Researcher: The target is an HTH cro/C1-type domain-containing protein, or possibly one domain of it, and the binder is a nanobody.

Target sequence: MDWQKLLKEIYASGLTQKEMAKKLGVSQPWVNAVLQGRRGKKVSFDIGMAIKSLHETVKVKKIKQITYE

Starting nanobody: QVQLVESGGGLVQAGGSLRLSCAASRRIDDFSVMAWFRQAPGKEREFVAKIFVSVGVTTYGDSVKGRFTISRDNAEYLVYLQMDSLKPEDTAVYYCAAGYYVDGGSPVSRYKYWGQGTQVTVSS

A model of the two together, with the target as the first chain:
């Protein structure tokens, strides 16, 4: 799983790194380190599921917004 | 100051069901994770279930998978533990916990706030 890619897509949805950290149960420096490629090769099962879920949530919102334009 | 208060414990027959509630003194959206732990006499505190509050992801201890369900109330202040198919081995004090940072697993030390516990007793 490419966690950097998923976090970059979540960040592009408009969430701040602080908001991402809170929603994922991680520190803001951890979010920044993954976005910069310094961390994120391994994540715990729980955090990985949270990343996937948040990513799906922001992807669904983007699809709905496009549909209503 | 954060307070967590459990309720809903009691005596129930094996095979029965019980629902625990955890009331928080602030909006649960202020936390990253909320969880249930339990402790039987003479045993270490055991992880039961957790929920990542914002995204709704849930995980469970192996001994309760398929029988217990953690959920949150959309009314902002409550987390529940629905316990079905109860066994005598589920007898314990059940604790609600909340935190802002968790790494893998569910170590007790990662939760900043704890309730006082509620007793669940499952009779055969």
């Amino acid at each position: 799983m490419d966690w950097q890619k998923l976090l970059k897509e979540i960040y592009a949805s408009g969430l701040t790194q602080k908001e991402m950290a809170k929603k994922l149960g991680v520190s803001q420096p951890w979010v920044n380190a993954v976005l910069q490629g310094r961390r994120g090769k391994k994540v715990s099962f729980d955090i990985g599921m949270a990343i996937k879920s948040l990513h799906e949530t922001v992807k669904v919102k983007k699809i709905k917004q496009i549909t209503y334009e | 100051q954060v307070q967590l208060v459990e309720s809903g414990g009691g005596l129930v027959q094996a095979g029965g069901s019980l629902r625990l509630s955890c009331a928080a003194s602030r909006r649960i959206d202020d936390f990253s994770v909320m969880a249930w732990f339990r402790q039987a006499p003479g045993k270490e505190r055991e992880f039961v279930a957790k929920i990542f509050v914002s995204v709704g992801v849930t995980t469970y201890g192996d001994s309760v998978k398929g029988r217990f369900t953690i959920s949150r109330d959309n009314a902002e202040y409550l987390v529940y533990l629905q316990m079905d198919s109860l066994k005598p081995e589920d007898t314990a004090v059940y604790y609600c916990a909340a935190g802002y940072y968790v790494d893998g697993g569910s170590p007790v030390s990662r939760y900043k706030y704890w309730g006082q516990g509620t007793q669940v007793t499952v009779s055969s």

Where does the nanobody sit?

Modeller: It covers the helix ending in target residues Lys22 to Leu24, the following loop at Gly25 and Val26, and a helical stretch from Asp46 to Leu54. The binder's CDR1 hydrogen bonds to Lys22, CDR2 lies against the helices, and CDR3 meets the loop. Numbering runs sequentially along each chain, without an antibody scheme. All structures and binding effects here are computed, and none is measured.

Researcher: The starting nanobody is our working design. In CDR3, Val102 makes a backbone-to-backbone hydrogen bond with target Gly25, while Ser106 has no stable contact. Would V102P with S106G be expected to raise or lower binding?

Modeller: Lower it sharply, most likely, and no reliable pose emerges. Proline lacks a backbone NH and restricts the chain, so it may disrupt the Gly25 pairing, though glycine could also loosen the loop.

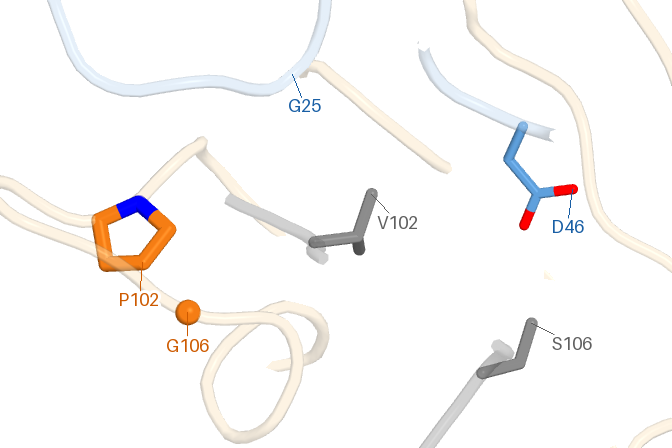
V102P and S106G overlaid on the earlier pose near Gly25 and Asp46, with old side chains gray, new ones orange and target residues blue. Here and below, any dashes link polar atoms that lie close in one sampled model; a bond that most other predictions lack is treated as absent in the text.

Researcher: Asp30 in CDR1 grazes target Lys22, Thr59 in CDR2 grazes Asp46 and Met49, and Gly104 in CDR3 has no lasting contact. How would predicted binding shift with D30E, T59K and G104E?

Modeller: It would likely weaken greatly, with no trustworthy pose. Those faint contacts don't explain the loss, and no single change can be blamed.

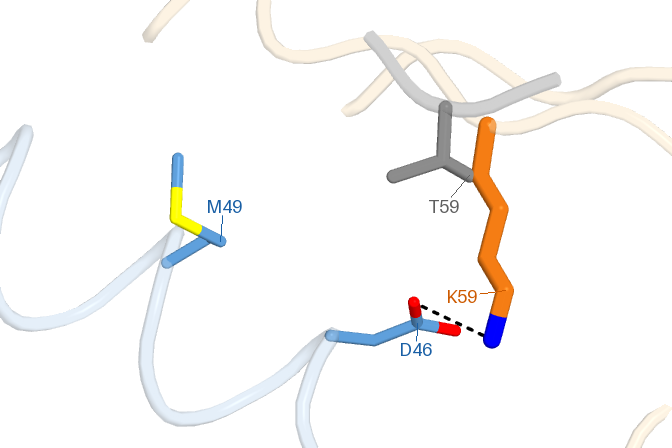
T59K beside target Asp46 and Met49.

Researcher: Pro107 in CDR3 makes no consistent contact. If P107A were made, would predicted binding suffer?

Modeller: No, it should hold steady. Alanine also stays clear of the target, and the loop apparently manages without proline's rigidity. We keep the working design.

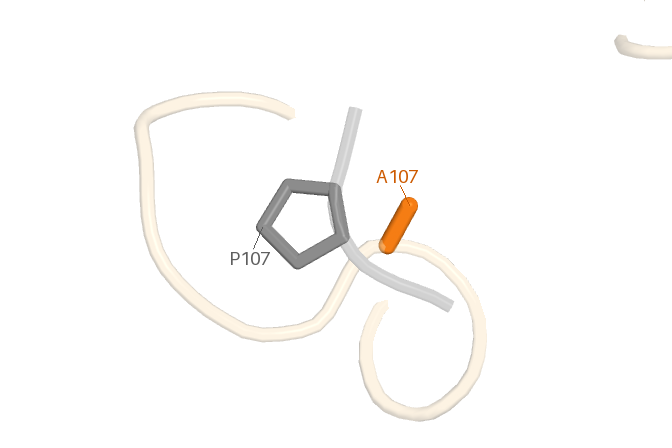
P107A, with no target residue close enough to draw.

Researcher: Asp30 brushes target Lys22, and Thr58 in CDR2 brushes Met49. Is the variant with D30G and T58R predicted to be a stronger binder?

Modeller: No, weaker, and its placement is uncertain. Removing an acid near Lys22 and adding a bulky cation could each cost something, but their effects aren't separated.

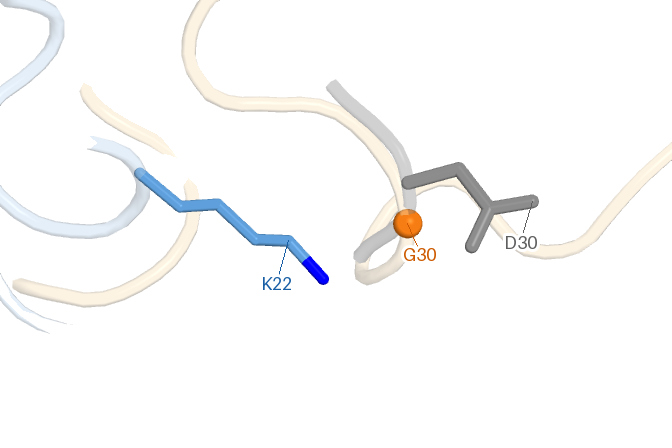
D30G beside target Lys22.

Researcher: In CDR2, Phe52 packs against target Leu24, Asp46 and Ala50, and Val57 against Met49. Where does a variant with F52K, V57N and D30E, at the edge of Lys22, land in the predictions?

Modeller: Far below the working design, without a dependable pose. Both CDR2 changes put polar groups on a largely nonpolar patch, which plausibly spoils the packing.

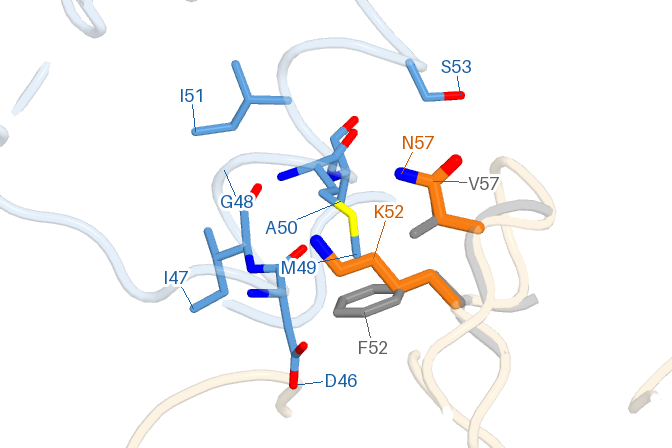
F52K and V57N overlaid on the earlier pose, near target Asp46, Met49 and Ala50.

Researcher: Ser32 in CDR1 hydrogen bonds to the backbone of target Lys22, and Tyr101 in CDR3 rests on Val26. Weaker or stronger in the model: the binder with S32R and Y101R?

Modeller: Much weaker, with no convincing pose. Arginine may be too long to replace serine's close hydrogen bond, and both changes bring positive charge toward a lysine-rich helix end.

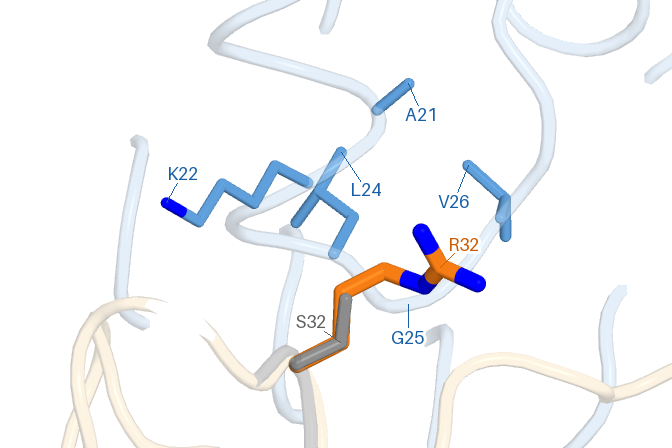
S32R overlaid on the earlier pose, near target Lys22, Gly25 and Val26.

Researcher: Asp29 in CDR1 bonds through its backbone to target Lys22, Phe52 sits between the helices, and Ser106 has no stable partner. Would D29W, F52K and S106R be expected to raise or lower binding?

Modeller: Lower it greatly, most likely. The pose is unresolved. Burying lysine where the phenyl ring sat is a plausible cause, although the other changes may contribute.

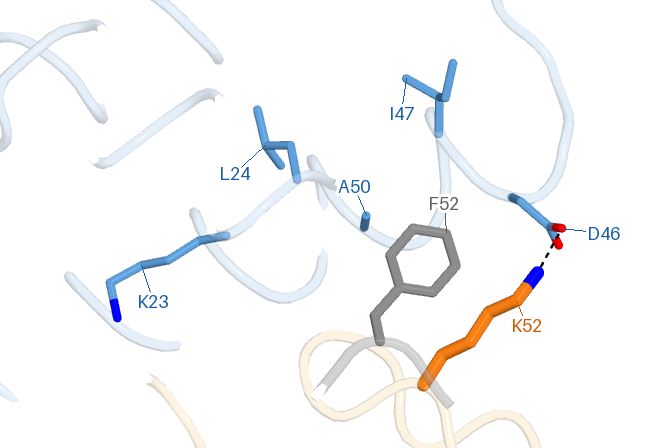
F52K among target Leu24, Asp46 and Ala50.

Researcher: Phe31 in CDR1 just reaches target Lys22, Phe52 lies on Leu24, Asp46 and Ala50, and Val57 lies on Met49. How would predicted binding shift with F31Y, F52K and V57Y?

Modeller: It would probably fall steeply, again without a reliable pose. F52K now recurs in poor variants with different companions, which suggests that nearby Asp46 cannot compensate for the lost ring.

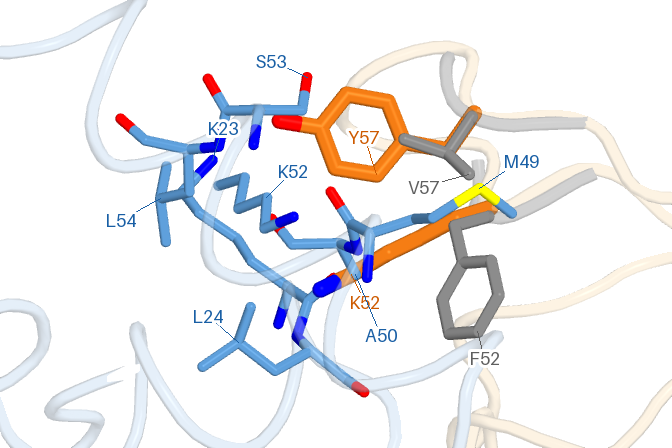
F52K and V57Y overlaid on the earlier pose, near target Leu24, Met49 and Ala50.

Researcher: Tyr101 packs against target Val26. If Y101N were made alone, would predicted binding suffer?

Modeller: No, it would likely hold steady. Asparagine still meets Val26 and also touches Ser27, so an aromatic ring seems unnecessary here. The starting nanobody remains the working design.

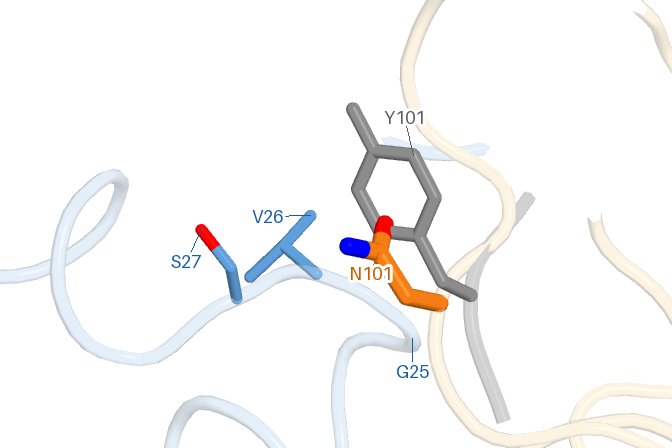
Y101N beside target Gly25, Val26 and Ser27.

Researcher: Take Y101N, over target Val26, with V102I, at the Gly25 backbone bond, and R110K, at a CDR3 position with no regular contact. Is that a stronger binder in the model?

Modeller: Yes, stronger, and all three changes enter the working design. Asn101 stays on Val26, while Ile102 keeps the Gly25 bond and reaches target Ile47. The binder's Asp103 also gains a salt bridge to Arg39. The extra nonpolar reach may help, but V102I isn't isolated.

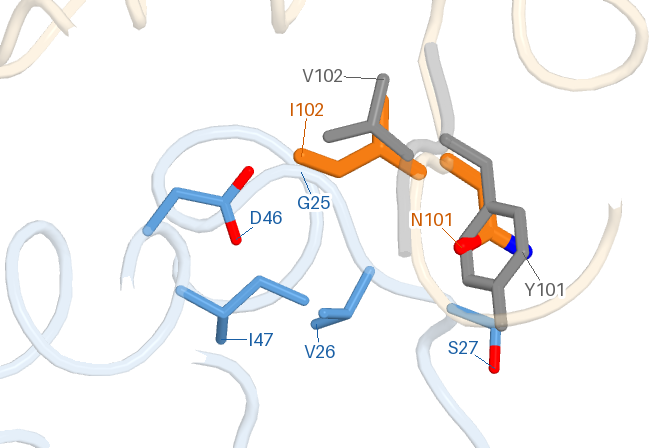
Y101N and V102I near target Gly25, Val26 and Ile47.

Researcher: Phe52 now touches target Ile47 as well as Leu24, Asp46 and Ala50. Where does F52P land relative to the working design in the predictions?

Modeller: Far below it, with no credible pose. This single change points to position 52 itself. Neither proline nor lysine offers a broad nonpolar face, and proline may also distort CDR2.

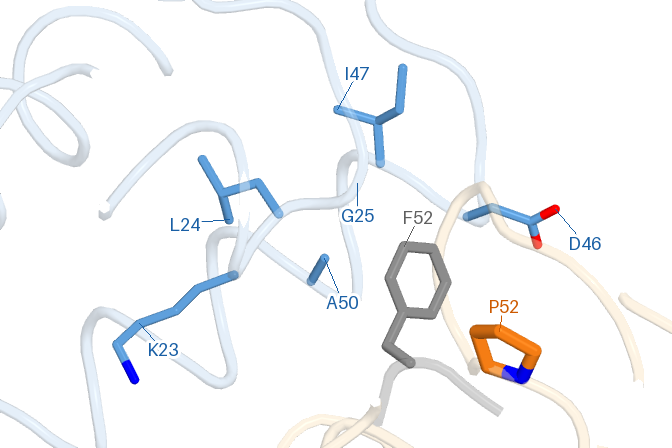
F52P among target Leu24, Asp46, Ile47 and Ala50.

Researcher: Asp103 in CDR3 packs against target Trp30, hydrogen bonds to it, and forms the Arg39 salt bridge. Weaker or stronger in the model: the binder with D103E?

Modeller: Stronger, so it carries forward. Glutamate gives up the salt bridge and the Trp30 hydrogen bond, but packs against Val26 and Trp30 and hydrogen bonds to Ser27. Its extra methylene may let it lie more comfortably along that surface.

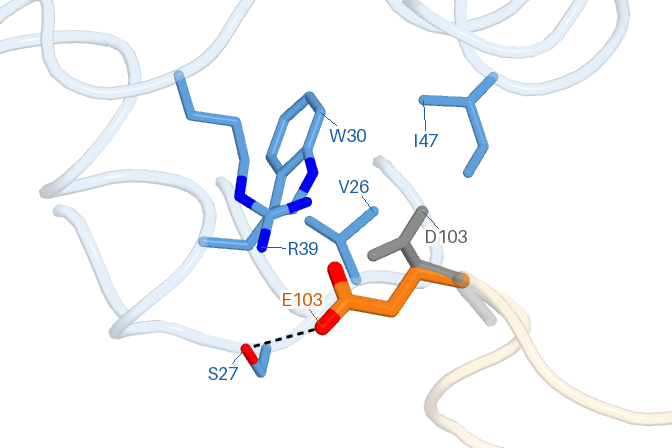
D103E near target Val26, Ser27, Trp30 and Arg39.

Researcher: Asp29 has its backbone bond to target Lys22, while Pro107 and Val108 in CDR3 make no lasting contact. Would D29N, P107A and V108A be expected to raise or lower binding?

Modeller: Neither, most likely, so they aren't kept. Asn29 retains the bond, which needs no particular side chain, and neither alanine engages the target. Asn101 gains contact with Ser27, and Glu103 and Gly105 gain backbone bonds to Gly25 and Asp46, respectively. Meanwhile Ser54 loses its hydrogen bond to Lys23, Thr59 slips off Asp46, and Glu103 leaves Trp30. These shifts may cancel.

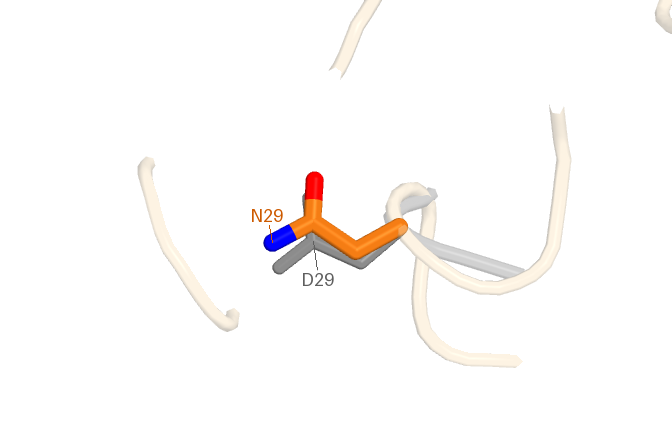
D29N, with no target residue close enough to draw.

Researcher: In CDR3, Tyr100 skims target Gly25 and Val26, while Ile102 bonds to Gly25 and packs against Ile47. How would predicted binding shift with Y100D and I102Q?

Modeller: It would probably strengthen, and both join the working design. Asp100 remains peripheral, Gln102 keeps isoleucine's contacts, and Phe52 moves off Ile47. The contacts don't explain the gain. Glutamine may suit a partly exposed spot, packing with its methylenes while its amide faces water.

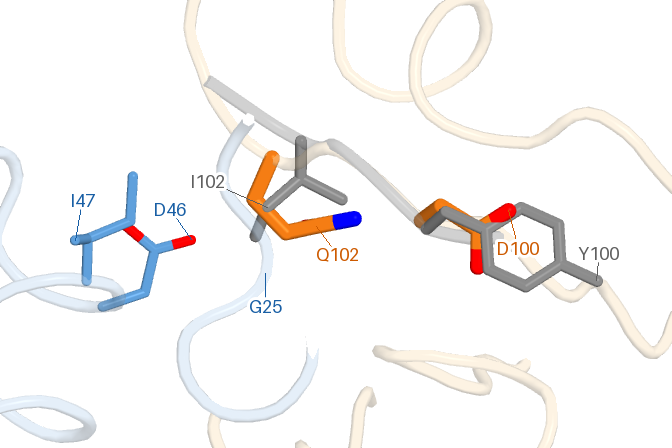
I102Q and Y100D near target Gly25, Asp46 and Ile47.

Researcher: Gln102 now holds target Gly25 and Ile47, while Ser106 and Val108 have no steady partners. If Q102I, S106N and V108A were made, would predicted binding suffer?

Modeller: Yes, badly. Ile102 keeps the backbone bond but loses Ile47, which Phe52 touches again, and Asn106 only grazes Asp46. The lost CDR3 packing may matter, though the changes are confounded.

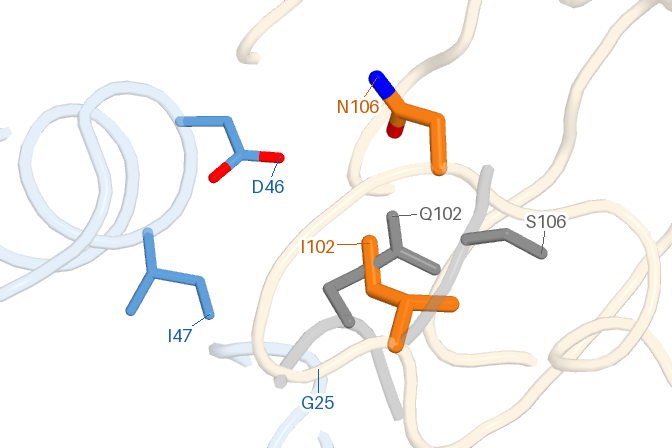
Q102I and S106N near target Gly25, Asp46 and Ile47.

Researcher: Ser106 has no consistent contact in the working design. Is the variant with S106N alone a stronger binder in the model?

Modeller: No, equivalent, so serine stays. Asparagine finds no stable partner either. That shifts suspicion for the previous loss toward Q102I, V108A or the combination.

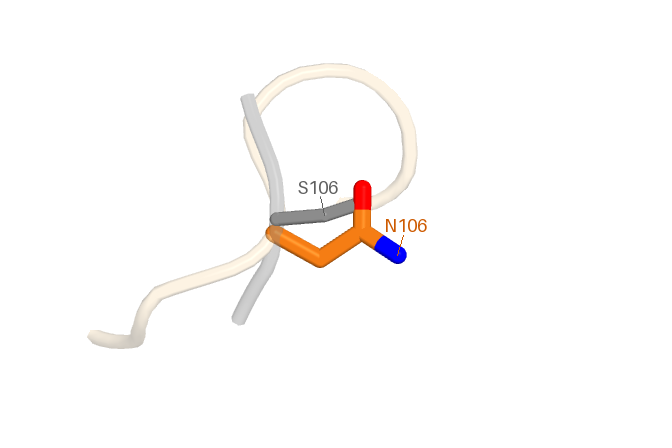
S106N, with no target residue close enough to draw.

Researcher: Asp29 bonds to target Lys22, and Gln102 meets Gly25 and Ile47. Where does D29N with Q102I land in the predictions?

Modeller: Far below the working design. Both positions keep their backbone bonds, but Ile102 again cedes Ile47 to Phe52, and Val55 in CDR2 loses its backbone bond to Ser53. Since D29N was tolerated in another combination, Q102I is the likelier cause.

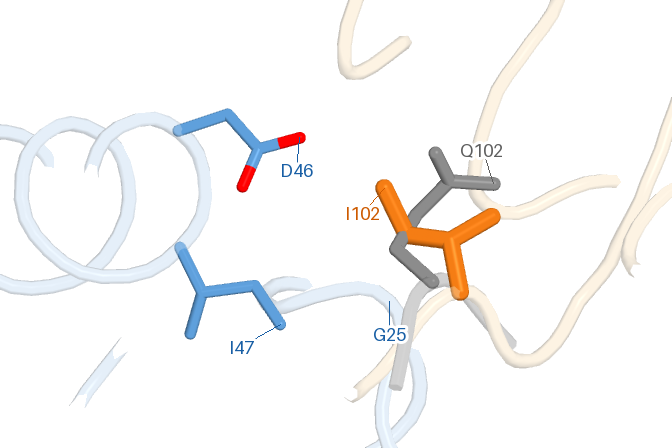
Q102I near target Gly25, Asp46 and Ile47.

Researcher: Asp100 lightly touches target Gly25 and Val26, Gln102 meets Gly25 and Ile47, and Lys112 in CDR3 has no steady contact. Weaker or stronger in the model: the binder with D100Y, Q102I and K112A?

Modeller: Weaker. Tyr100 stays peripheral, Ala112 makes no lasting contact, and Ile102 keeps both Gly25 and Ile47. Isoleucine may fit better alongside Tyr100 than Asp100. Still, reversing the earlier pair costs predicted binding, and losing Ile47 cannot be the whole explanation. K112A may also contribute.

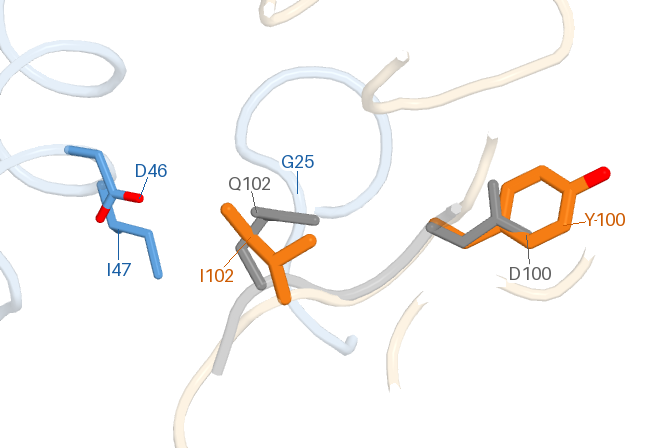
Q102I and D100Y near target Gly25, Asp46 and Ile47.

Researcher: Which design is best overall?

Modeller: The one carrying Y100D, Y101N, V102Q, D103E and R110K, all in CDR3. Its predicted binding is far better than the start's, with moderate confidence in the interface.

Final nanobody: QVQLVESGGGLVQAGGSLRLSCAASRRIDDFSVMAWFRQAPGKEREFVAKIFVSVGVTTYGDSVKGRFTISRDNAEYLVYLQMDSLKPEDTAVYYCAAGDNQEGGSPVSKYKYWGQGTQVTVSS

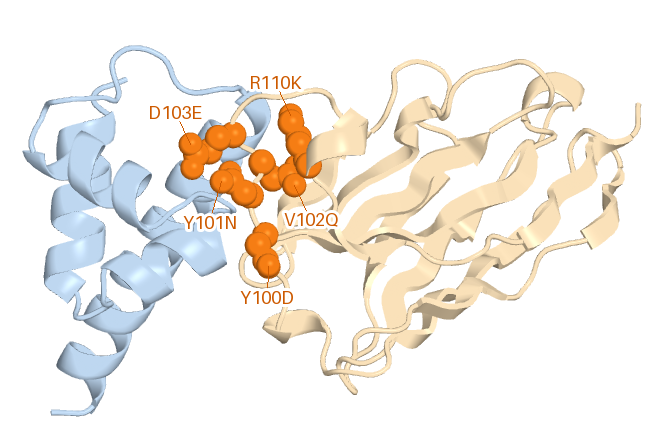
The whole final complex, with the target pale blue, the binder pale orange and side chains that differ from the start as orange spheres.

Researcher: What does this target want from a binder?

Modeller: The predictions favor a largely nonpolar CDR2 face, with Phe52 against target Leu24, Asp46 and Ala50, Val55 against Ala50 and Leu54, and Val57 against Met49. Polar contacts surround it: the binder's Lys50 pairs with Asp46, Ser54 bonds to Lys23, and Ser32 and the backbone of Asp29 hold Lys22. Of these binder positions, only 52 is probed alone.

In CDR3, they favor a backbone at 102 that can pair with target Gly25, ideally with glutamine reaching Ile47 and aspartate at 100. Glutamate at 103 is preferred over aspartate, lying along Val26 and Trp30. Position 101 accepts tyrosine or asparagine, and 106 and 107 tolerate the modest single changes tried.

They argue against proline or lysine at 52, proline at 102, isoleucine at 102 alongside Asp100, and paired arginines at 32 and 101. Apart from F52P, those warnings rest on combined changes and are less certain.